Student: What surface does this 63-residue minibinder cover? Its target comes from a Candidatus Pelagibacterales protein containing a prolyl 4-hydroxylase alpha subunit Fe(2+) 2OG dioxygenase domain.

Target: MKTIDNFLDQKIFNKILSVILEAKFPWNFVNGKSKLQDGDFQFTHLFVDDGGQIVSPYYKIILPILKKIDPKSTYRVKANLTTKKEINKKSLMHVDTNLENIKTAVFYCNDNNGSTLFQNGKKVTSKANRIVIFDGHQKHCGVDCTDENIRVVINFNFYEK

Starting binder: MKLSEEEKEEIEEKASDALFPVHAERAKREGLLDSDDAKFKANAQLKERDDGEVRMNITFVEE

Predicted structure:
């Protein structure tokens, strides 16, 4: 597991953030966070669907992140937005996909007291322009924030060179 | 969408409250709001699209 702060040039990061937070940016409602209709919800934006298919007209905005990750190939890219909670609520421990040798990255878009929690007890707190890269078979979950109105991340599943 | 009307309204209210500061700042910058006064709010609505996806739609209303 590798965590990198200040992953992108600040101007590039600010541009990405400004686009995904525009009123016209298309966020889809999902009724369920760890499973369908579990009494929680989130908003998502799919940039790259399973198998590497580009499905968003906004795909170009995440290219600076992909360029710096420099993967052999990209499997899926999805942004998640969750709203402030009363407690640091955990989602269910999971892996994003069970594909052999796949890597996962979480790119954090804003500062908050939410986090990514790993099965081994390690925690990566949400910090603007931070990325964590880990083996795709490592179980993890998102932890909602209590100190900001939203928590925004972009999830990447990819193969390394 | 398999939500009661009450559930839908609750989610829309939570989303509106969470997103208001973000969208209010943008609206002021784009000249869509006439003052720095906090007399308005974002209205988030869940809209089902033709393909069955549910989209969050953001508008601003003056209070």
């Amino acid at each position: 597991m590798k965590t990198i702060d200040n992953f992108l040039d600040q101007k590039i990061f600010n541009k990405i953030l400004s686009v995904i937070l525009e009123a016209k940016f298309p966020w889809n409602f999902v009724n369920g966070k760890s499973k369908l209709q579990d009494g929680d919800f989130q908003f998502t934006h799919l940039f790259v669907d399973d198998g590497g298919q580009i499905v968003s007209p906004y795909y170009k905005i995440i290219l600076p992140i992909l360029k710096k990750i420099d993967p052999k190939s990209t499997y899926r890219v999805k942004a998640n937005l969750t709203t402030k909670k009363e407690i640091n609520k955990k989602s269910l421990m999971h892996v994003d996909t069970n594909l052999e040798n796949i890597k996962t990255a979480v790119f954090y878009c804003n500062d908050n007291n939410g986090s990514t929690l790993f099965q081994n007890g390690k925690k990566v707190t949400s910090k603007a322009n931070r990325i964590v890269i880990f083996d795709g078979h490592q179980k993890h979950c998102g932890v909602d924030c209590t100190d900001e109105n939203i928590r925004v991340v972009i999830n990447f599943n990819f193969y390394e060179k | 969408m398999k939500l009661s009307e009450e559930e839908k309204e609750e989610i829309e209210e939570k989303a509106s409250d969470a997103l208001f500061p973000v969208h209010a700042e943008r609206a002021k910058r784009e000249g869509l709001l006439d003052s720095d006064d906090a007399k308005f709010k974002a209205n988030a609505q869940l809209k089902e699209r033709d393909d069955g996806e549910v989209r969050m739609n953001i508008t601003f209303v003056e209070e």

Tutor: It covers a largely hydrophobic patch. The binder's first helix lies across the target's L21, F29, F41, F43, T83 and I150, while its second strand forms backbone hydrogen bonds with the target's W27 and F29. All structures and outcomes here are computed, and none has experimental support. Each mutant is compared with the parent, the best design so far.

Student: How does I11L/P21G/E53Q fare?

Tutor: It underperforms in silico. In the parent, helix residue I11 rests on the target's F29 and F41, P21 grazes target N149, and strand residue E53 hydrogen-bonds to target N28. The mutant has no reliable placement. Leucine may fit differently, or glycine may loosen the helix.

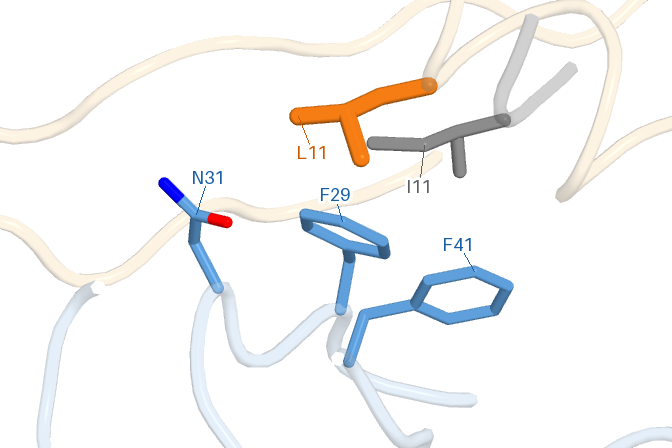
I11L near target F29, N31 and F41, with the old side chain gray, the new one orange and target residues blue. In every panel, a dashed line is a polar contact in that particular model; the text counts only contacts that most of the models share.

Student: What about R55N/I58V, on the second strand?

Tutor: Predicted binding is about the same, though the binder shifts. R55 lies against target P26 and W27 and hydrogen-bonds to N28, whereas asparagine only brushes that strand. Position 58 trades contact with target A23 for a backbone bond to W27, which may compensate. The helix's L19 moves from target I150 to L81.

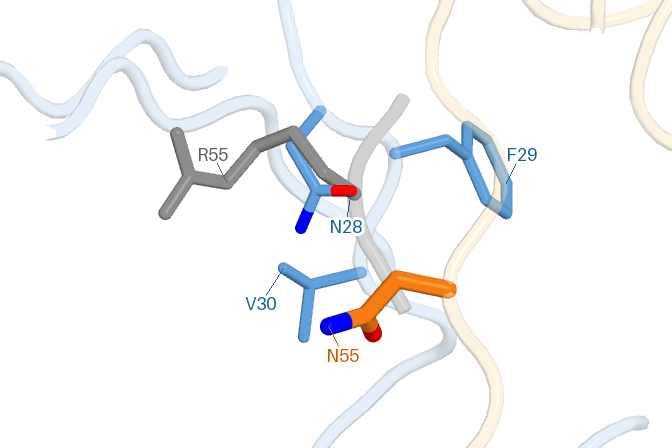
R55N with target N28, F29 and V30, the old binder laid onto the new pose.

Student: And K2R?

Tutor: It makes no real difference in silico. This loop lysine only skims target N31, and arginine finds no lasting partner, so the position seems peripheral.

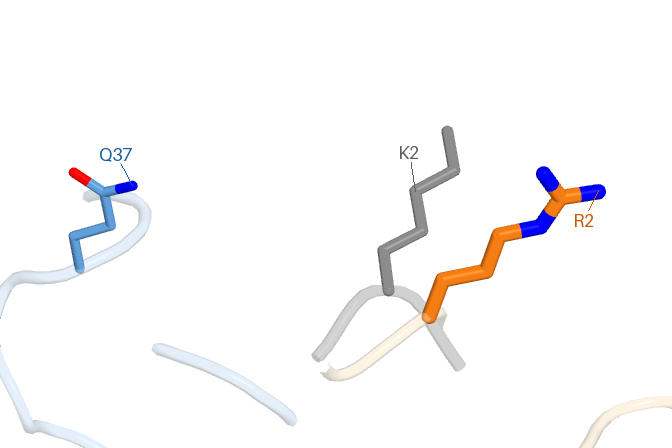
K2R shown with target Q37.

Student: What does K2D/E53R do?

Tutor: It comes out level with the parent. Aspartate makes no stable contact, and R53 loses the hydrogen bond to target N28. Both charges are reversed, which suggests neither is essential.

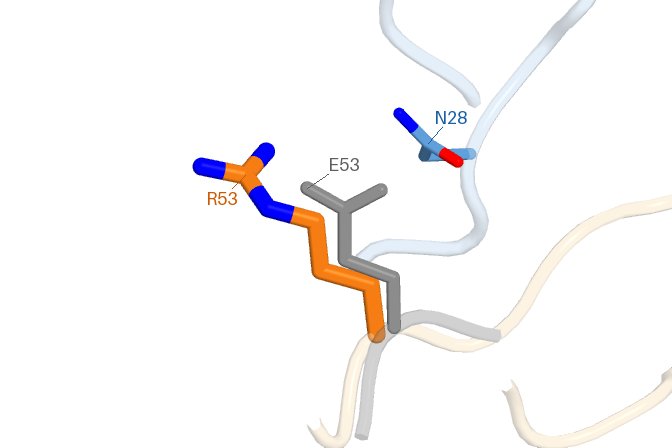
E53R beside target N28.

Student: And L3V/E53V?

Tutor: Again, predicted binding hardly changes. Shortening the loop's L3 gives up target F29 for a faint touch on N31, while V53 leans on N28 without a hydrogen bond. Both original interactions look dispensable.

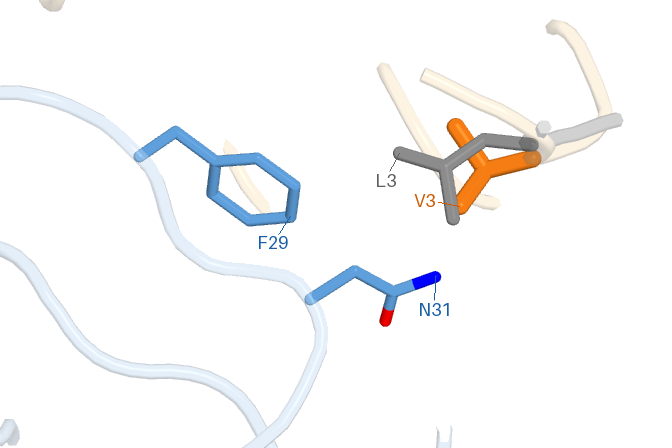
L3V with target F29 and N31.

Student: How about L3E/A18G/E53K?

Tutor: That is a predicted loss, with an uncertain pose. The parent's A18 nestles against target T83 and N149, and glycine removes its methyl group and favors helices less. Since position 53 tolerates arginine, I suspect A18G or the charge L3E brings near target F29.

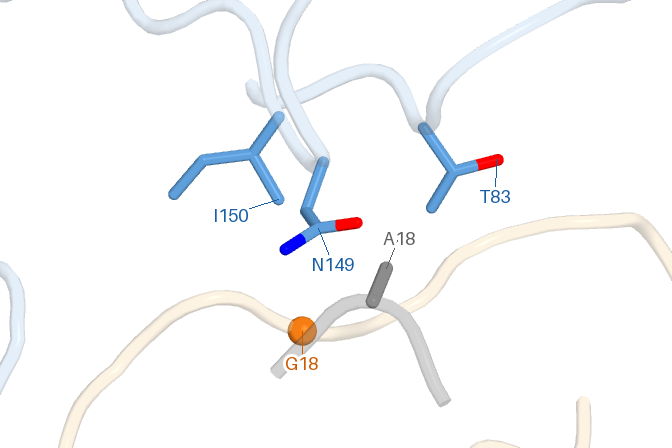
A18G with target T83, N149 and I150, the mutant laid onto the parent's pose.

Student: What happens with L19Y/V54Y?

Tutor: It is predicted to bind more weakly. The helix's L19 contacts target I150, and the strand's V54 both touches F29 and pairs with its backbone. Tyrosine may be too bulky at either site, but the mutant's position is too uncertain to tell.

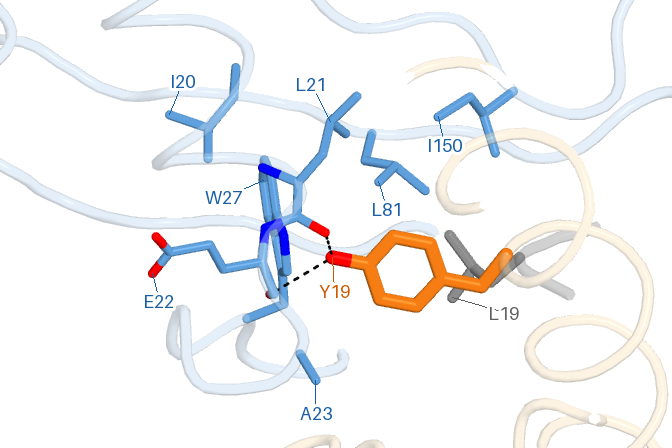
L19Y among target I20, L21, E22, A23, W27, L81 and I150.

Student: And K14R/A18I, in the helix?

Tutor: This mutant underperforms in silico and has no dependable pose. K14 lies on target F41, where arginine brings a broader charged tip. Isoleucine may crowd the space that A18 occupies beside target T83.

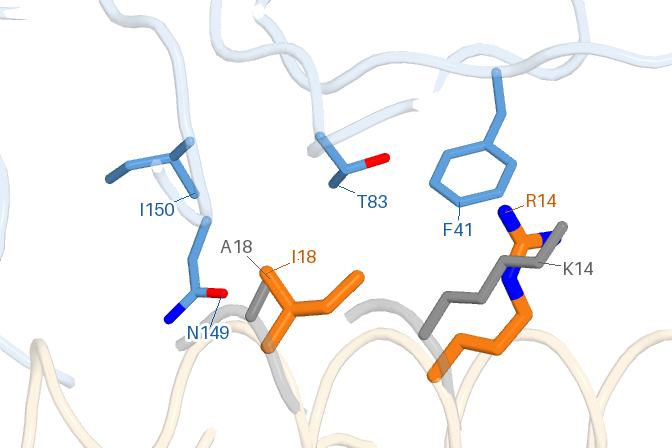
A18I and K14R with target F41, T83, N149 and I150.

Student: What comes of H23L/V54I?

Tutor: It is predicted to bind more tightly and becomes the parent. H23 sits against target E22 and A23, while leucine reaches L21, a natural hydrophobic partner. I54 keeps valine's backbone bond and contact with target F29, adding a little bulk. Either mutation could be responsible.

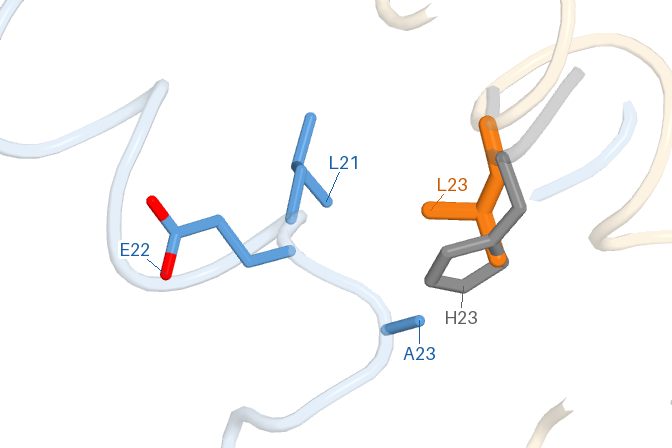
H23L with target L21, E22 and A23.

Student: How does A18L/L46V/R55H compare?

Tutor: It is a large predicted loss, with no credible placement. Leucine enlarges A18 against target T83, valine shortens the first strand's L46 against F29, and histidine replaces R55 at P26, W27 and N28. Crowding at 18 would fit the isoleucine result, though neither mutant isolates it.

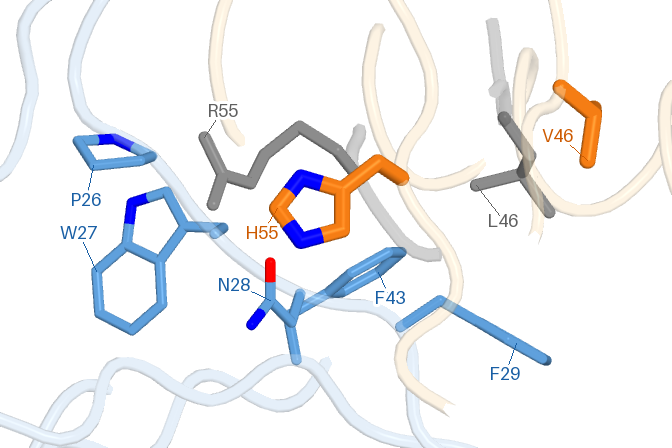
R55H and L46V with target P26, W27, N28, F29 and F43, the mutant laid onto the parent's pose.

Student: And L19I/R26S?

Tutor: It is predicted to bind worse, and its pose is unresolved. In this parent, L19 touches target L81 and I150, and R26, further along the helix, touches S18. Isoleucine's branching near the backbone may fit poorly, or serine may be too short.

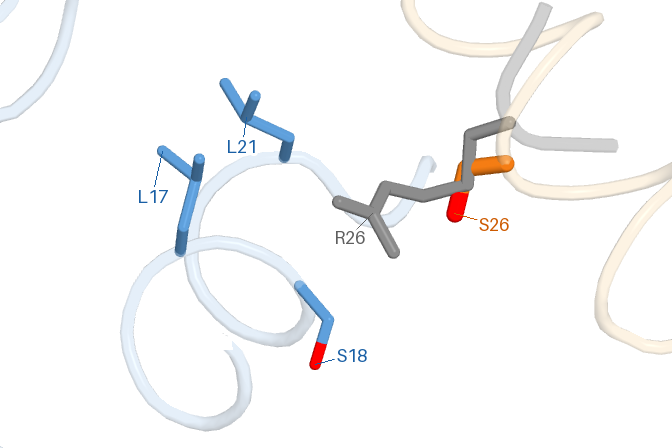
R26S with target L17, S18 and L21.

Student: What about R26E/R55D/I58S?

Tutor: It underperforms badly in silico, with no trustworthy arrangement. Acids replace the arginines at target S18 and N28, and serine removes I58's hydrophobic contact with target A23. The charge swing or the lost packing could explain it.

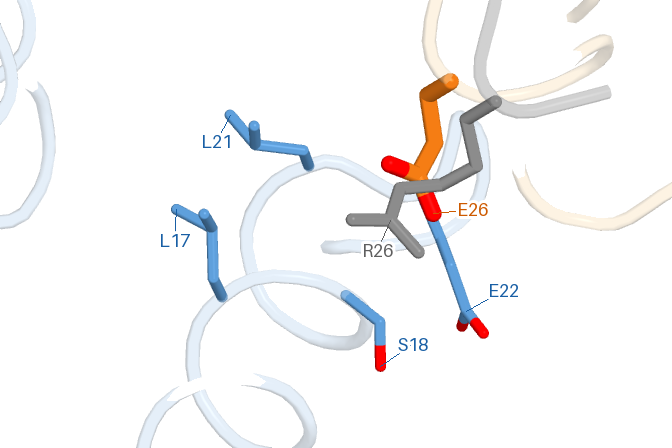
R26E with target L17, S18, L21 and E22.

Student: How does M1G/M56L do?

Tutor: It outperforms the parent in silico, and both mutations carry forward. Position 1 has no steady partner either way. On the second strand, L56 keeps methionine's backbone bond to target W27 and its contacts with W27 and F43. The contacts don't explain the gain, though less flexible leucine may suit those rings.

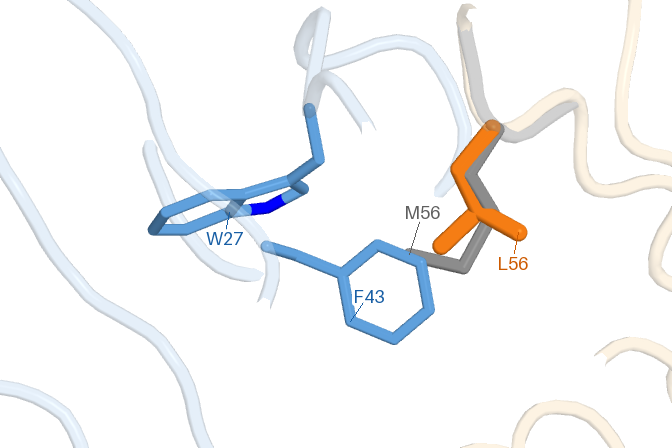
M56L with target W27 and F43.

Student: And L23T/R55L?

Tutor: That gives a predicted loss. Smaller, more polar T23 scarcely reaches target L21 and A23, which leucine covers. L55 touches target N28 but loses arginine's hydrogen bond there and its contact with P26. The binder's R26 also leaves target L21, so thinner coverage of that residue may contribute.

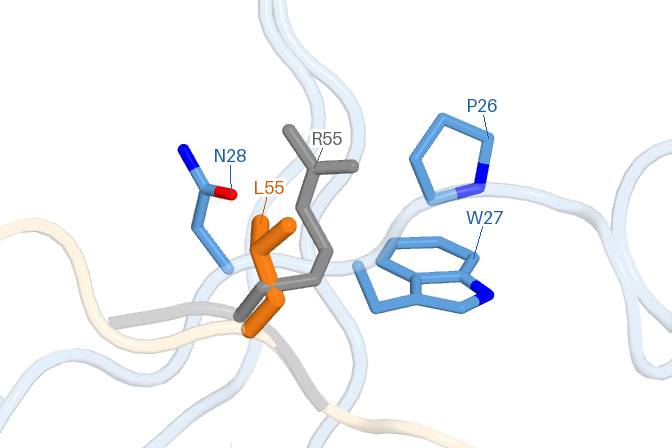
R55L with target P26, W27 and N28.

Student: What does E10M/I58H give?

Tutor: It is predicted to bind far worse, and no clear pose emerges. The helix's E10 rests on target L36, and I58 on target A23. Valine at 58 appears in a neutral mutant, but serine and histidine both accompany large losses, hinting that this site prefers an aliphatic side chain.

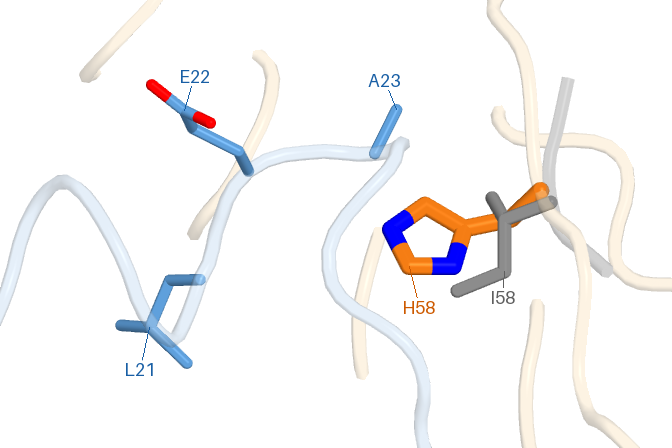
I58H with target L21, E22 and A23.

Student: And R26N alone?

Tutor: It is a predicted gain and becomes the parent. Arginine lies against target L17, S18 and L21. Asparagine still touches S18 and L21 and also hydrogen-bonds to their backbone, while the binder's F60 gains contact with target A23. The amide probably has the right reach and hydrogen-bond donors for this end of the target's helix, which serine and glutamate may not match.

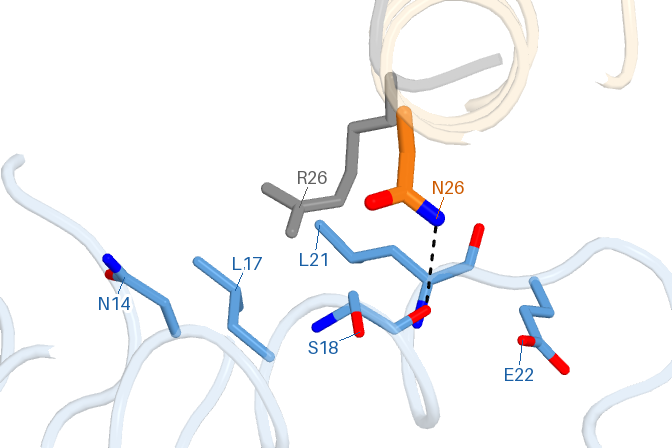
R26N with target N14, L17, S18, L21 and E22.

Student: What happens with I11G/L46K?

Tutor: Predicted binding falls sharply, and the pose becomes unreliable. Both parent residues press on target F29, and I11 also covers F41. Glycine strips away a side chain while lysine brings in charge, so both plausibly damage this aromatic patch.

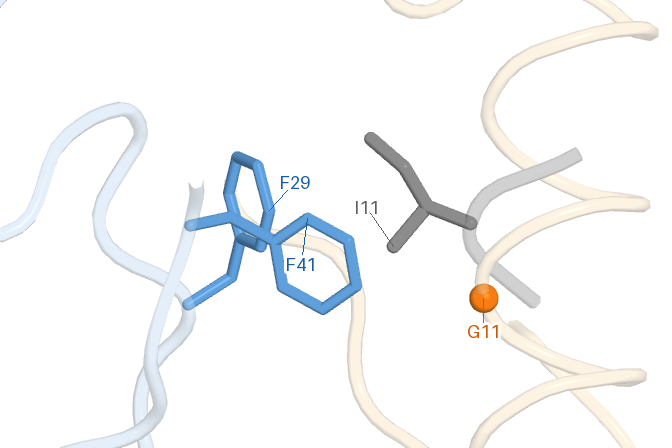
I11G with target F29 and F41, the mutant laid onto the parent's pose.

Student: How about K14I/F40V/D50P?

Tutor: It is predicted to bind better, and all three mutations are kept. I14 retains lysine's contact with target F41 and adds T83, putting an uncharged side chain on that surface. Strand position 40 and loop position 50 make no stable target contact before or after. K14I is the likeliest cause, but the others could act through the fold.

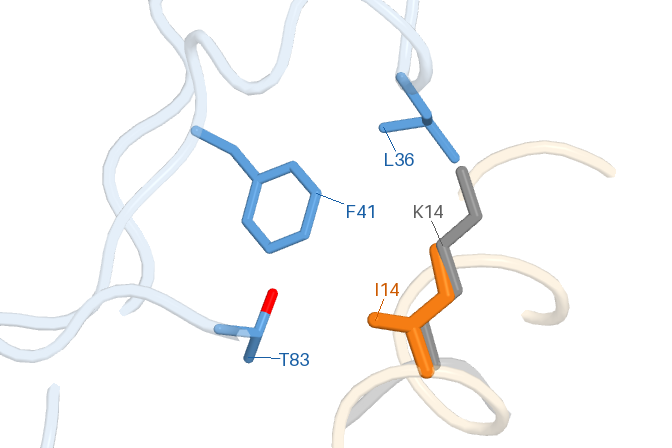
K14I with target L36, F41 and T83.

Student: And E10V/E25A/Q45R?

Tutor: It is roughly neutral in silico, so the parent stays. V10 loses glutamate's contact with target L36, apparently at little cost. Helix position 25 and strand position 45 have no lasting target partner in either design.

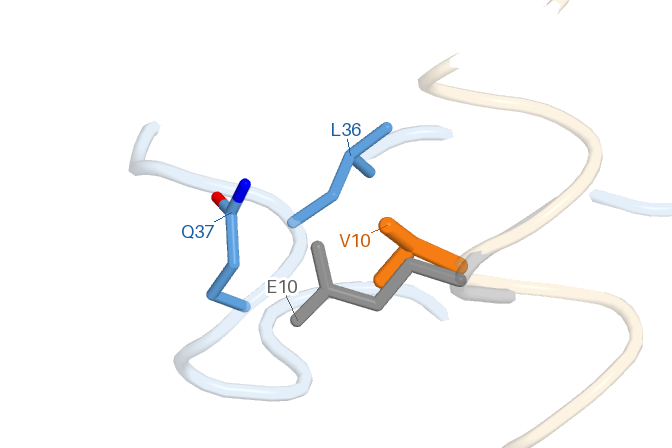
E10V with target L36 and Q37.

Student: Which design is best overall?

Tutor: The one carrying M1G/K14I/H23L/R26N/F40V/D50P/V54I/M56L. It is predicted to bind far better than the start, with a confidently modelled interface.

Final binder: GKLSEEEKEEIEEIASDALFPVLAENAKREGLLDSDDAKVKANAQLKERPDGEIRLNITFVEE

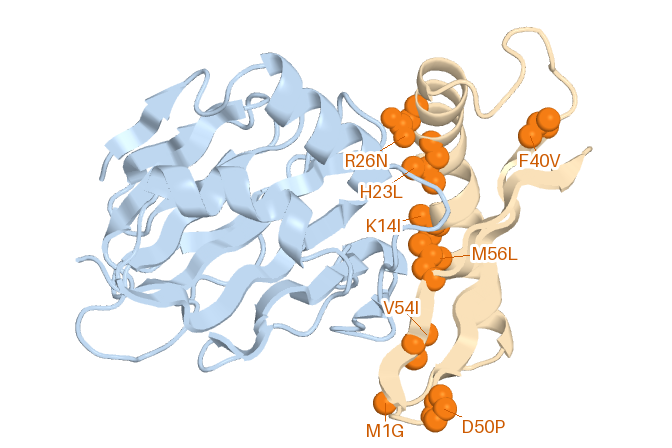
The final complex, with the target pale blue, the binder pale orange and side chains that differ from the start as orange spheres.

Student: So what does this target want from a binder?

Tutor: The predictions favor a hydrophobic helix face beside a paired strand. On the helix, I11 and I14 cover the target's F29, F41 and T83, small A15 and A18 sit against F43 and T83, and L19, V22 and L23 cover L81, I150 and L21. Asparagine at 26 bonds to the target's backbone, the only gain traced to a single mutation.

On the strands, they favor aliphatic residues: L46 and I54 on target F29, L56 on W27 and F43, and I58 on A23, with 54 and 56 supplying the backbone pairing. Binder positions 2 and 53 tolerate variety.

They disfavor glycine in the contacting helix, larger residues at 18, tyrosine at 19 or 54, and polar or charged residues at 23, 46 and 58. Those warnings are less certain, because each comes from mutants with several changes.